Mutating a minibinder against RecR

The binder, a 91-residue miniprotein, covers an exposed β-strand of the recombination protein RecR and the largely hydrophobic surface beside it. It pairs a strand of its own with that edge and lays a helix alongside.

The RecR sequence: MYYPEPISKLMDSFTKLPGIGPKTAVRLAFFVLNMKEDDVLDFAKALANAKRELTHCSVCGHITDQDPCVICQDETRDQSLICVVQDPKDVIAMEKMREFNGKYHVLHGAISPMDGIGPEDINVPSLINRLKDEEISELILATNPNIEGRRPRCIYPDL

The starting binder: QILIIILEFGPPNKKKPLRVTILNDPDDSDFDEVWQSILESIMASKEFQKNSPEAVKRLTEKIKKLKDGEKAKVKFPNGNIVTAHLRLISQ

Computed backbone of the complex, before any changes:
């Protein structure tokens, strides 16, 4: 390994990301080194702040810096409709389509009998409490990892 | 191809009817177990008290035999009827 140690550490850090191999990590490292220092510092602060300051919404489990999250606080949404997803990125994907007007519940994982992961090991008990405490008329179980293209219009073609 | 399975927890005691819509990929067998486990947990709760692994199994078996636009009904131990609607959606 014959890069200076700071470059080598940066490259190693990038290879820890999914889909990033050694050649891509070299390219990303040198791109960062050619950025303006203020932009690099802003990038570093964004990484650290995102990890330190975000938490899970106590109501739905979405990633948030407010509790309850802004979606759970939104009184204009359909309060009786919950879409259940596996992780926060699925909430973001649904919101980008701007076609769903209900609320969410994030499980933070998948049930896996092979791995011994049951409903109690992920955010299912809190979903049951919501069904008890809220006037919920409909759940959408959208726990497939590839939920892109599952718009509310595709789910309810006649609604 | 995506299956939409709509379960309605049926009516003799309609204070809080619940519709559960399941987005299922028939080419991904792992998700049959995921939604069944979630459904069983919901049905086992105090608020619903409809849990019956045998009835959920019968519902699943009937759903697998359904064609697009067909419905199946299964009676659960508490007397409530769960109706499944199958719809196929092309992407």
């Amino acid at each position: 390994m014959y890069y200076p140690e700071p470059i080598s550490k940066l490259m190693d850090s990038f290879t820890k990301l999914p889909g990033i191999g050694p050649k891509t990590a070299v390219r990303l490292a040198f791109f960062v080194l050619n950025m303006k220092e203020d932009d690099v510092l802003d990038f570093a602060k964004a990484l650290a702040n995102a990890k330190r300051e975000l938490t899970h919404c106590s109501v739905c489990g979405h990633i948030t810096d407010q509790d309850p999250c802004v979606i759970c606080q939104d009184e204009t949404r359909d309060q009786s409709l919950i879409c259940v997803v596996q992780d926060p990125k699925d909430v973001i994907a649904m919101e980008k389509m701007r076609e769903f007007n209900g609320k969410y519940h994030v499980l933070h994982g998948a049930i896996s009998p092979m791995d011994g992961i049951g409903p109690e090991d992920i955010n299912v008990p809190s979903l049951i409490n919501r069904l008890k405490d809220e006037e919920i008329s409909e759940l959408i179980l959208a726990t497939n990892p590839n939920i892109e293209g599952r718009r509310p219009r595709c789910i309810y073609p006649d609604l | 191809q995506i299956l939409i399975i709509i379960l309605e927890f049926g009516p003799p005691n309609k204070k809080k009817p619940l519709r559960v819509t399941i987005l299922n990929d028939p080419d991904d067998s792992d998700f049959d177990e995921v939604w069944q486990s979630i459904l069983e947990s919901i049905m086992a709760s105090k608020e619903f008290q409809k849990n019956s692994p045998e009835a959920v199994k019968r519902l699943t078996e009937k759903i697998k035999k359904l064609k697009d636009g067909e419905k199946a009904k299964v009676k659960f131990p508490n007397g409530n009827i769960v109706t499944a609607h199958l719809r196929l959606i092309s992407q």

Every structure and binding effect here is a prediction model's presumably reasonable guess, and none is measured. Each mutant is made from the best binder so far, the parent, and compared with it.

1. If we change isoleucine 2 to glutamine and isoleucine 42 to arginine, do we lose affinity? Yes, predicted affinity falls. In the parent, Ile2 only grazes RecR's Arg150, while Ile42 rests against RecR's Leu131. A charge beside that leucine is plausibly unwelcome, but the mutant cannot be placed reliably, so its contacts are unknown.

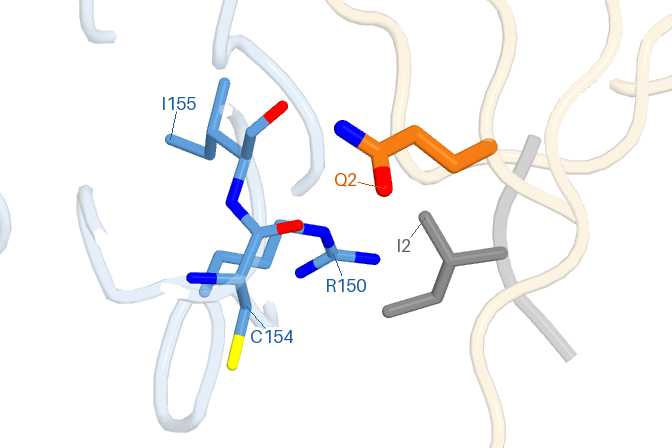
Isoleucine 2 to glutamine, overlaid on the parent's pose near RecR's Arg150, with the old side chain gray, the new one orange and target residues blue. Here and below, any dashes link polar atoms that lie close in one sampled model; the discussion ignores those that don't recur across predictions.

2. What happens to binding with arginine 19 to lysine and isoleucine 22 to valine? It is predicted to weaken. Lys19 adds a salt bridge to RecR's Glu138, and Val22 still touches RecR's Leu141, but the binder's Val20 loses RecR's Leu139. Looser packing along the strand may outweigh the new charge pair.

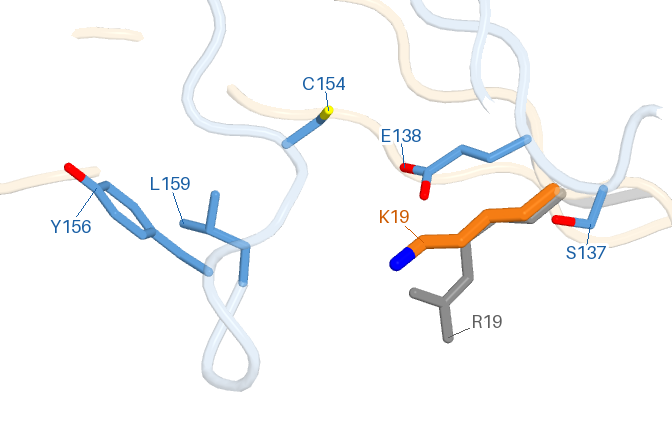
Arginine 19 to lysine, beside RecR's Ser137 and Glu138.

3. Do leucine 23 to phenylalanine and isoleucine 42 to valine improve recognition? No, modelled recognition worsens greatly. The parent's Leu23 nestles among RecR's Ile140, Ala142 and Ile155. A ring may crowd that site, and valine may fall short of RecR's Leu131, though no trustworthy pose emerges to check either idea.

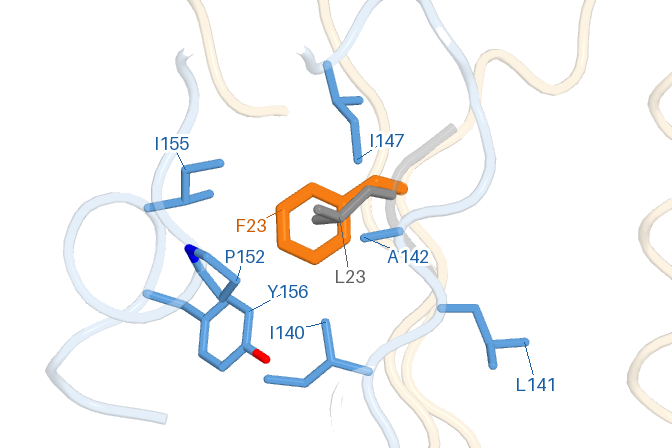
Leucine 23 to phenylalanine, among RecR's Ile140, Ala142 and Ile155.

4. Are serine 37 to aspartate and isoleucine 42 to leucine expected to increase affinity? No, a decrease is expected, and the starting binder remains the parent. The original helix residues touch RecR's Ile111 and Leu131, respectively. The mutant's placement is uncertain, but a carboxylate would probably suit that oily surface poorly.

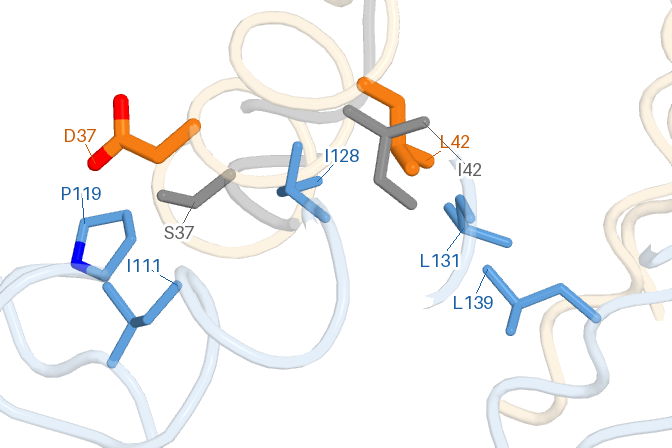
Serine 37 to aspartate and isoleucine 42 to leucine, with RecR's Ile111 and Leu131.

5. Does the mutant with isoleucine 42 to tyrosine and phenylalanine 48 to methionine gain or lose affinity? It gains predicted affinity and becomes the parent. Both old residues touch RecR's Leu131; now Tyr42 does, while Met48 has no lasting partner. Elsewhere, the binder's Asn24 hydrogen-bonds to RecR's Asn144, and its Asp25 meets RecR's Asn146. The broad tyrosine ring may cover the leucine well, although either mutation could be responsible.

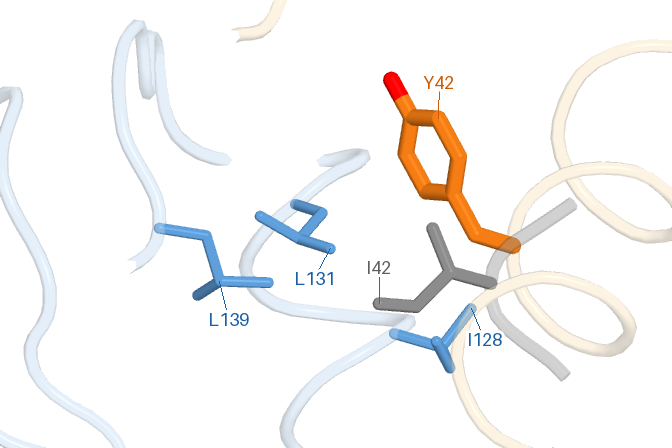
Isoleucine 42 to tyrosine, near RecR's Ile128 and Leu131.

6. If we change threonine 21 to isoleucine and serine 41 to glutamate, do we lose affinity? No, we are predicted to gain it, and both mutations carry forward. Ile21 trades threonine's hydrogen bond to RecR's Glu138 for packing, while keeping contact with RecR's Ile140 and the backbone pairing. Glu41, like serine, touches RecR's Ile128, and the binder's Arg19 gains a salt bridge to Glu138. Isoleucine favors strands and offers more nonpolar surface, which may help.

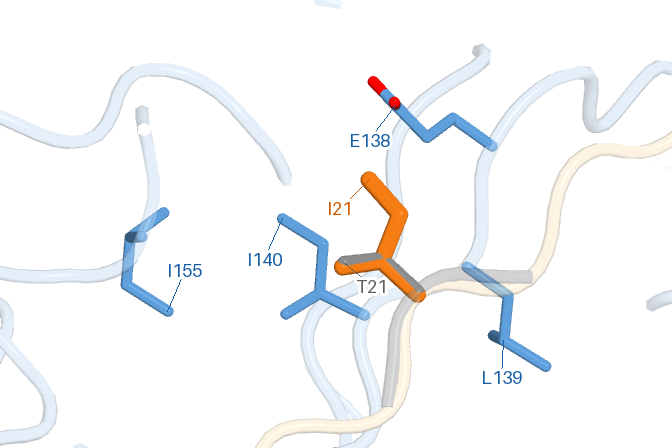
Threonine 21 to isoleucine, facing RecR's Glu138 and Ile140.

7. Do arginine 19 to lysine and valine 34 to threonine improve recognition? Yes, modelled recognition improves, making this the parent. Lys19 keeps the backbone pairing but loses the salt bridge. Thr34 preserves valine's contact with RecR's Ile111, hydrogen-bonds to that residue's backbone and reaches RecR's Thr143. Its binder neighbors Asp32, Glu33 and Trp35 also gain contacts. Adding a hydroxyl while keeping valine's shape seems the likelier benefit, though it is not tested alone.

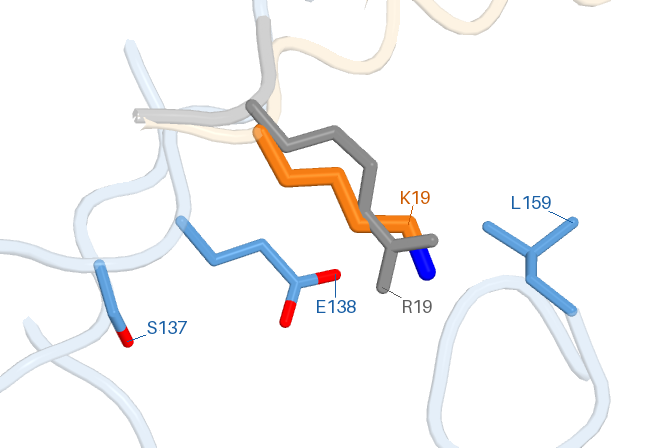
Arginine 19 to lysine, with RecR's Ser137, Glu138 and Leu159.

8. How does binding fare with serine 37 to asparagine and leucine 39 to tyrosine? It is predicted to suffer badly. Binder residue 37 switches from RecR's Ile111 to Pro119, and Tyr39 loses leucine's faint contact with RecR's Leu141. The binder's Asp32 and Glu33 also lose packing, suggesting that the larger side chains displace the helix.

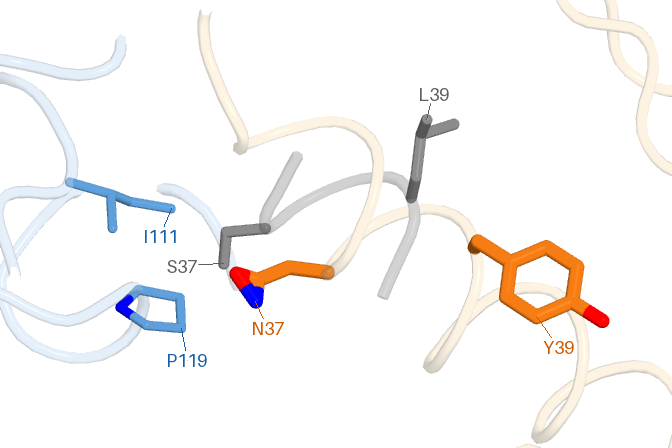
Serine 37 to asparagine and leucine 39 to tyrosine, with RecR's Ile111 and Pro119 and the parent overlaid on the mutant's pose.

9. Should aspartate 25 to isoleucine and tryptophan 35 to phenylalanine increase affinity? No, a large decrease is expected. The parent's Asp25 touches RecR's Asn146 and pairs with its Arg150, while Trp35 leans on RecR's Leu141. No dependable pose results, perhaps because the charge is gone and the ring is smaller.

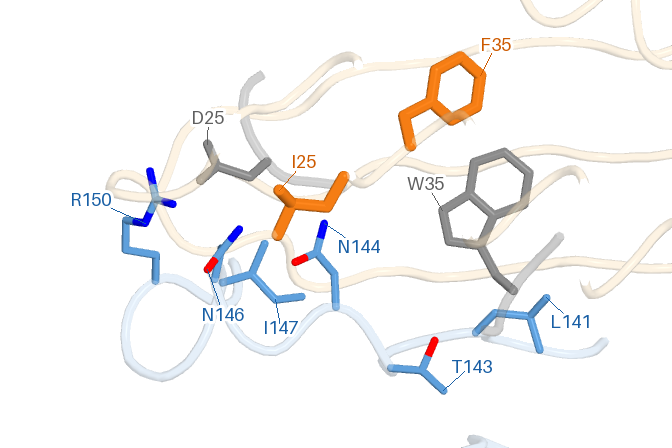
Aspartate 25 to isoleucine and tryptophan 35 to phenylalanine, overlaid on the parent's pose near RecR's Leu141 and Arg150.

10. Is affinity gained or lost with isoleucine 4 to leucine and valine 20 to asparagine? Much is lost, by prediction, and the binder finds no convincing placement. The parent's Ile4 merely brushes RecR's Leu159, whereas Val20 sits against RecR's Leu139 and Leu141. A polar amide between those leucines is the more probable problem.

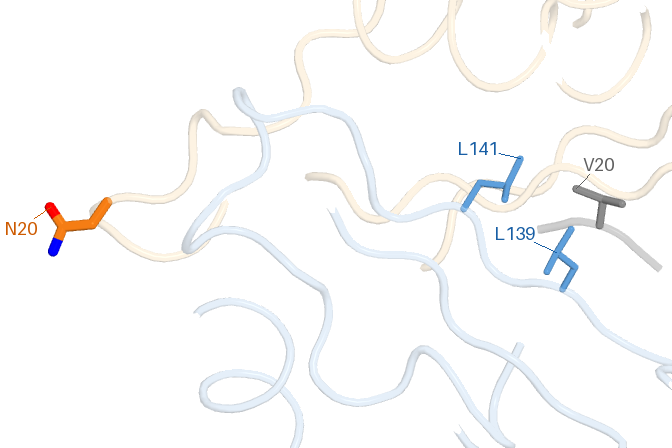
Valine 20 to asparagine, overlaid on the parent's pose beside RecR's Leu139 and Leu141.

11. If we change leucine 23 to isoleucine and aspartate 28 to asparagine, do we lose affinity? Yes, computed affinity falls steeply. Ile23 keeps the backbone pairing but exchanges RecR's Ile147 for Ile140. Asn28 lacks aspartate's hydrogen bond to RecR's Asn146, which the binder's Asp25 also leaves. Even conservative mutations can apparently unsettle this end of the interface.

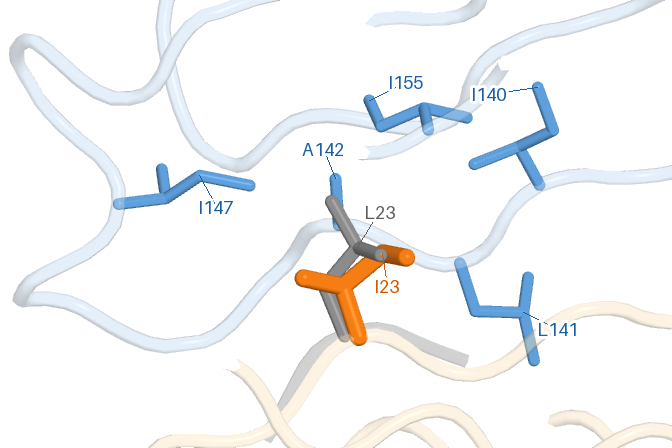
Leucine 23 to isoleucine, among RecR's Ile140, Ile147 and Ile155.

12. What do isoleucine 22 to valine and aspartate 25 to proline do to binding? They severely impair it in the model. Val22 still meets RecR's Leu141, but Pro25 gives up RecR's Asn146 and the salt bridge to its Arg150. The binder's Leu23 also loses RecR's Ile147. Proline may both remove a useful charge and distort the loop.

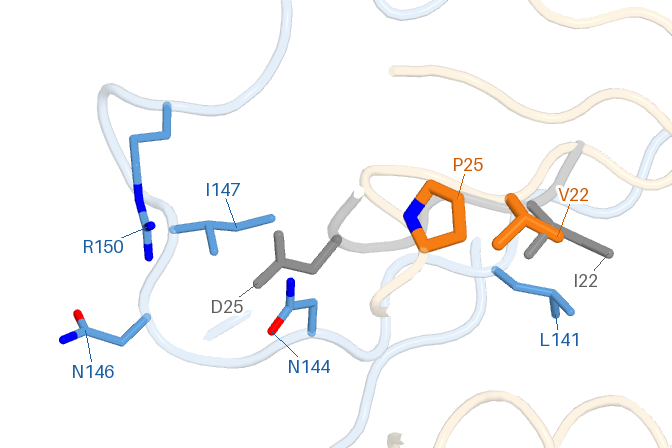
Isoleucine 22 to valine and aspartate 25 to proline, with RecR's Leu141, Asn146 and Arg150.

13. Do aspartate 25 to asparagine and tryptophan 35 to leucine improve recognition? No, predicted recognition is far poorer, with no reliable pose. Asparagine resembles aspartate but cannot form its salt bridge with RecR's Arg150. That again suggests the charge matters, although losing tryptophan's ring against RecR's Leu141 could also explain it.

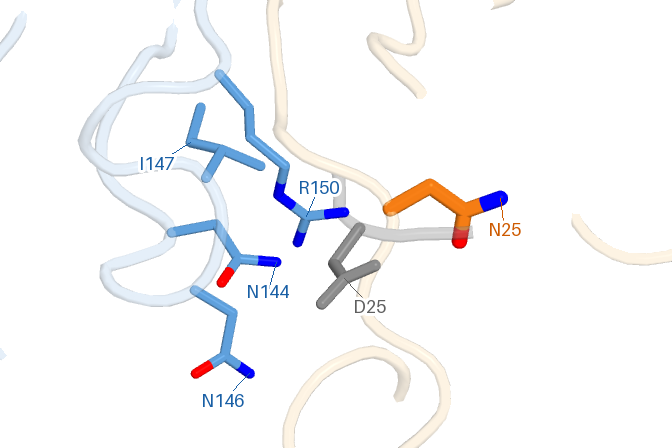
Aspartate 25 to asparagine, overlaid on the parent's pose near RecR's Asn146 and Arg150.

14. Are isoleucine 22 to leucine and aspartate 32 to asparagine expected to increase affinity? No, a sharp decrease is expected. Leu22 retains RecR's Leu141, but Asn32 loses aspartate's hydrogen bond to RecR's Thr143 and its contact with Asn144. The binder's Asp25 loses its salt bridge too, so these loop contacts may depend on one another.

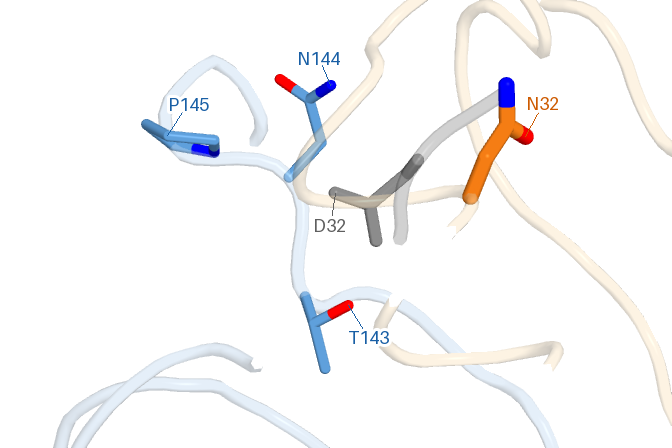
Aspartate 32 to asparagine, beside RecR's Thr143 and Asn144.

15. Does the mutant with isoleucine 4 to tryptophan and glutamate 41 to histidine gain or lose affinity? It loses a great deal of predicted affinity. Trp4 meets RecR's Leu159 more fully, and His41 keeps glutamate's packing without its negative charge near RecR's Glu120. These local contacts do not explain the loss, though elsewhere the binder's Asp28 and Asp32 release RecR's Asn146 and Asn144.

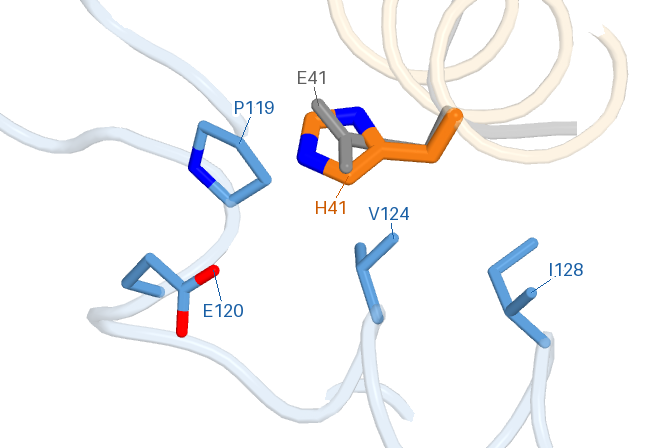
Glutamate 41 to histidine, among RecR's Pro119, Glu120, Val124 and Ile128.

The best design is mutant 7, predicted to bind far better than the start. It carries Lys19, Ile21, Thr34, Glu41, Tyr42 and Met48: QILIIILEFGPPNKKKPLKVIILNDPDDSDFDETWQSILEEYMASKEMQKNSPEAVKRLTEKIKKLKDGEKAKVKFPNGNIVTAHLRLISQ

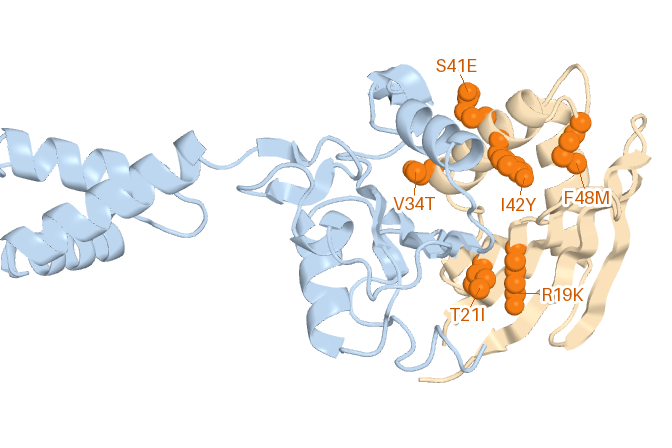
The final complex, with RecR pale blue, the binder pale orange and side chains that differ from the start as orange spheres.

What, then, does RecR want? Because the mutations come in pairs, individual preferences remain inferences. The predictions favor a binder strand whose residues 19, 21 and 23 pair with the backbone of RecR's Ser137, Leu139 and Leu141, with aliphatic side chains at Val20, Ile21, Ile22 and Leu23. On the binder's helix, they favor a small hydrogen-bonding threonine at 34, tryptophan at 35, a small serine at 37, and Ile38, Glu41 and Tyr42 covering the target from Pro119 to Leu131.

In the connecting loop, they favor aspartates at 25, 28 and 32, facing RecR's Arg150, Asn146 and Thr143. They argue against neutralizing these aspartates, making binder position 20 polar, reshaping 22 or 23, or enlarging 37.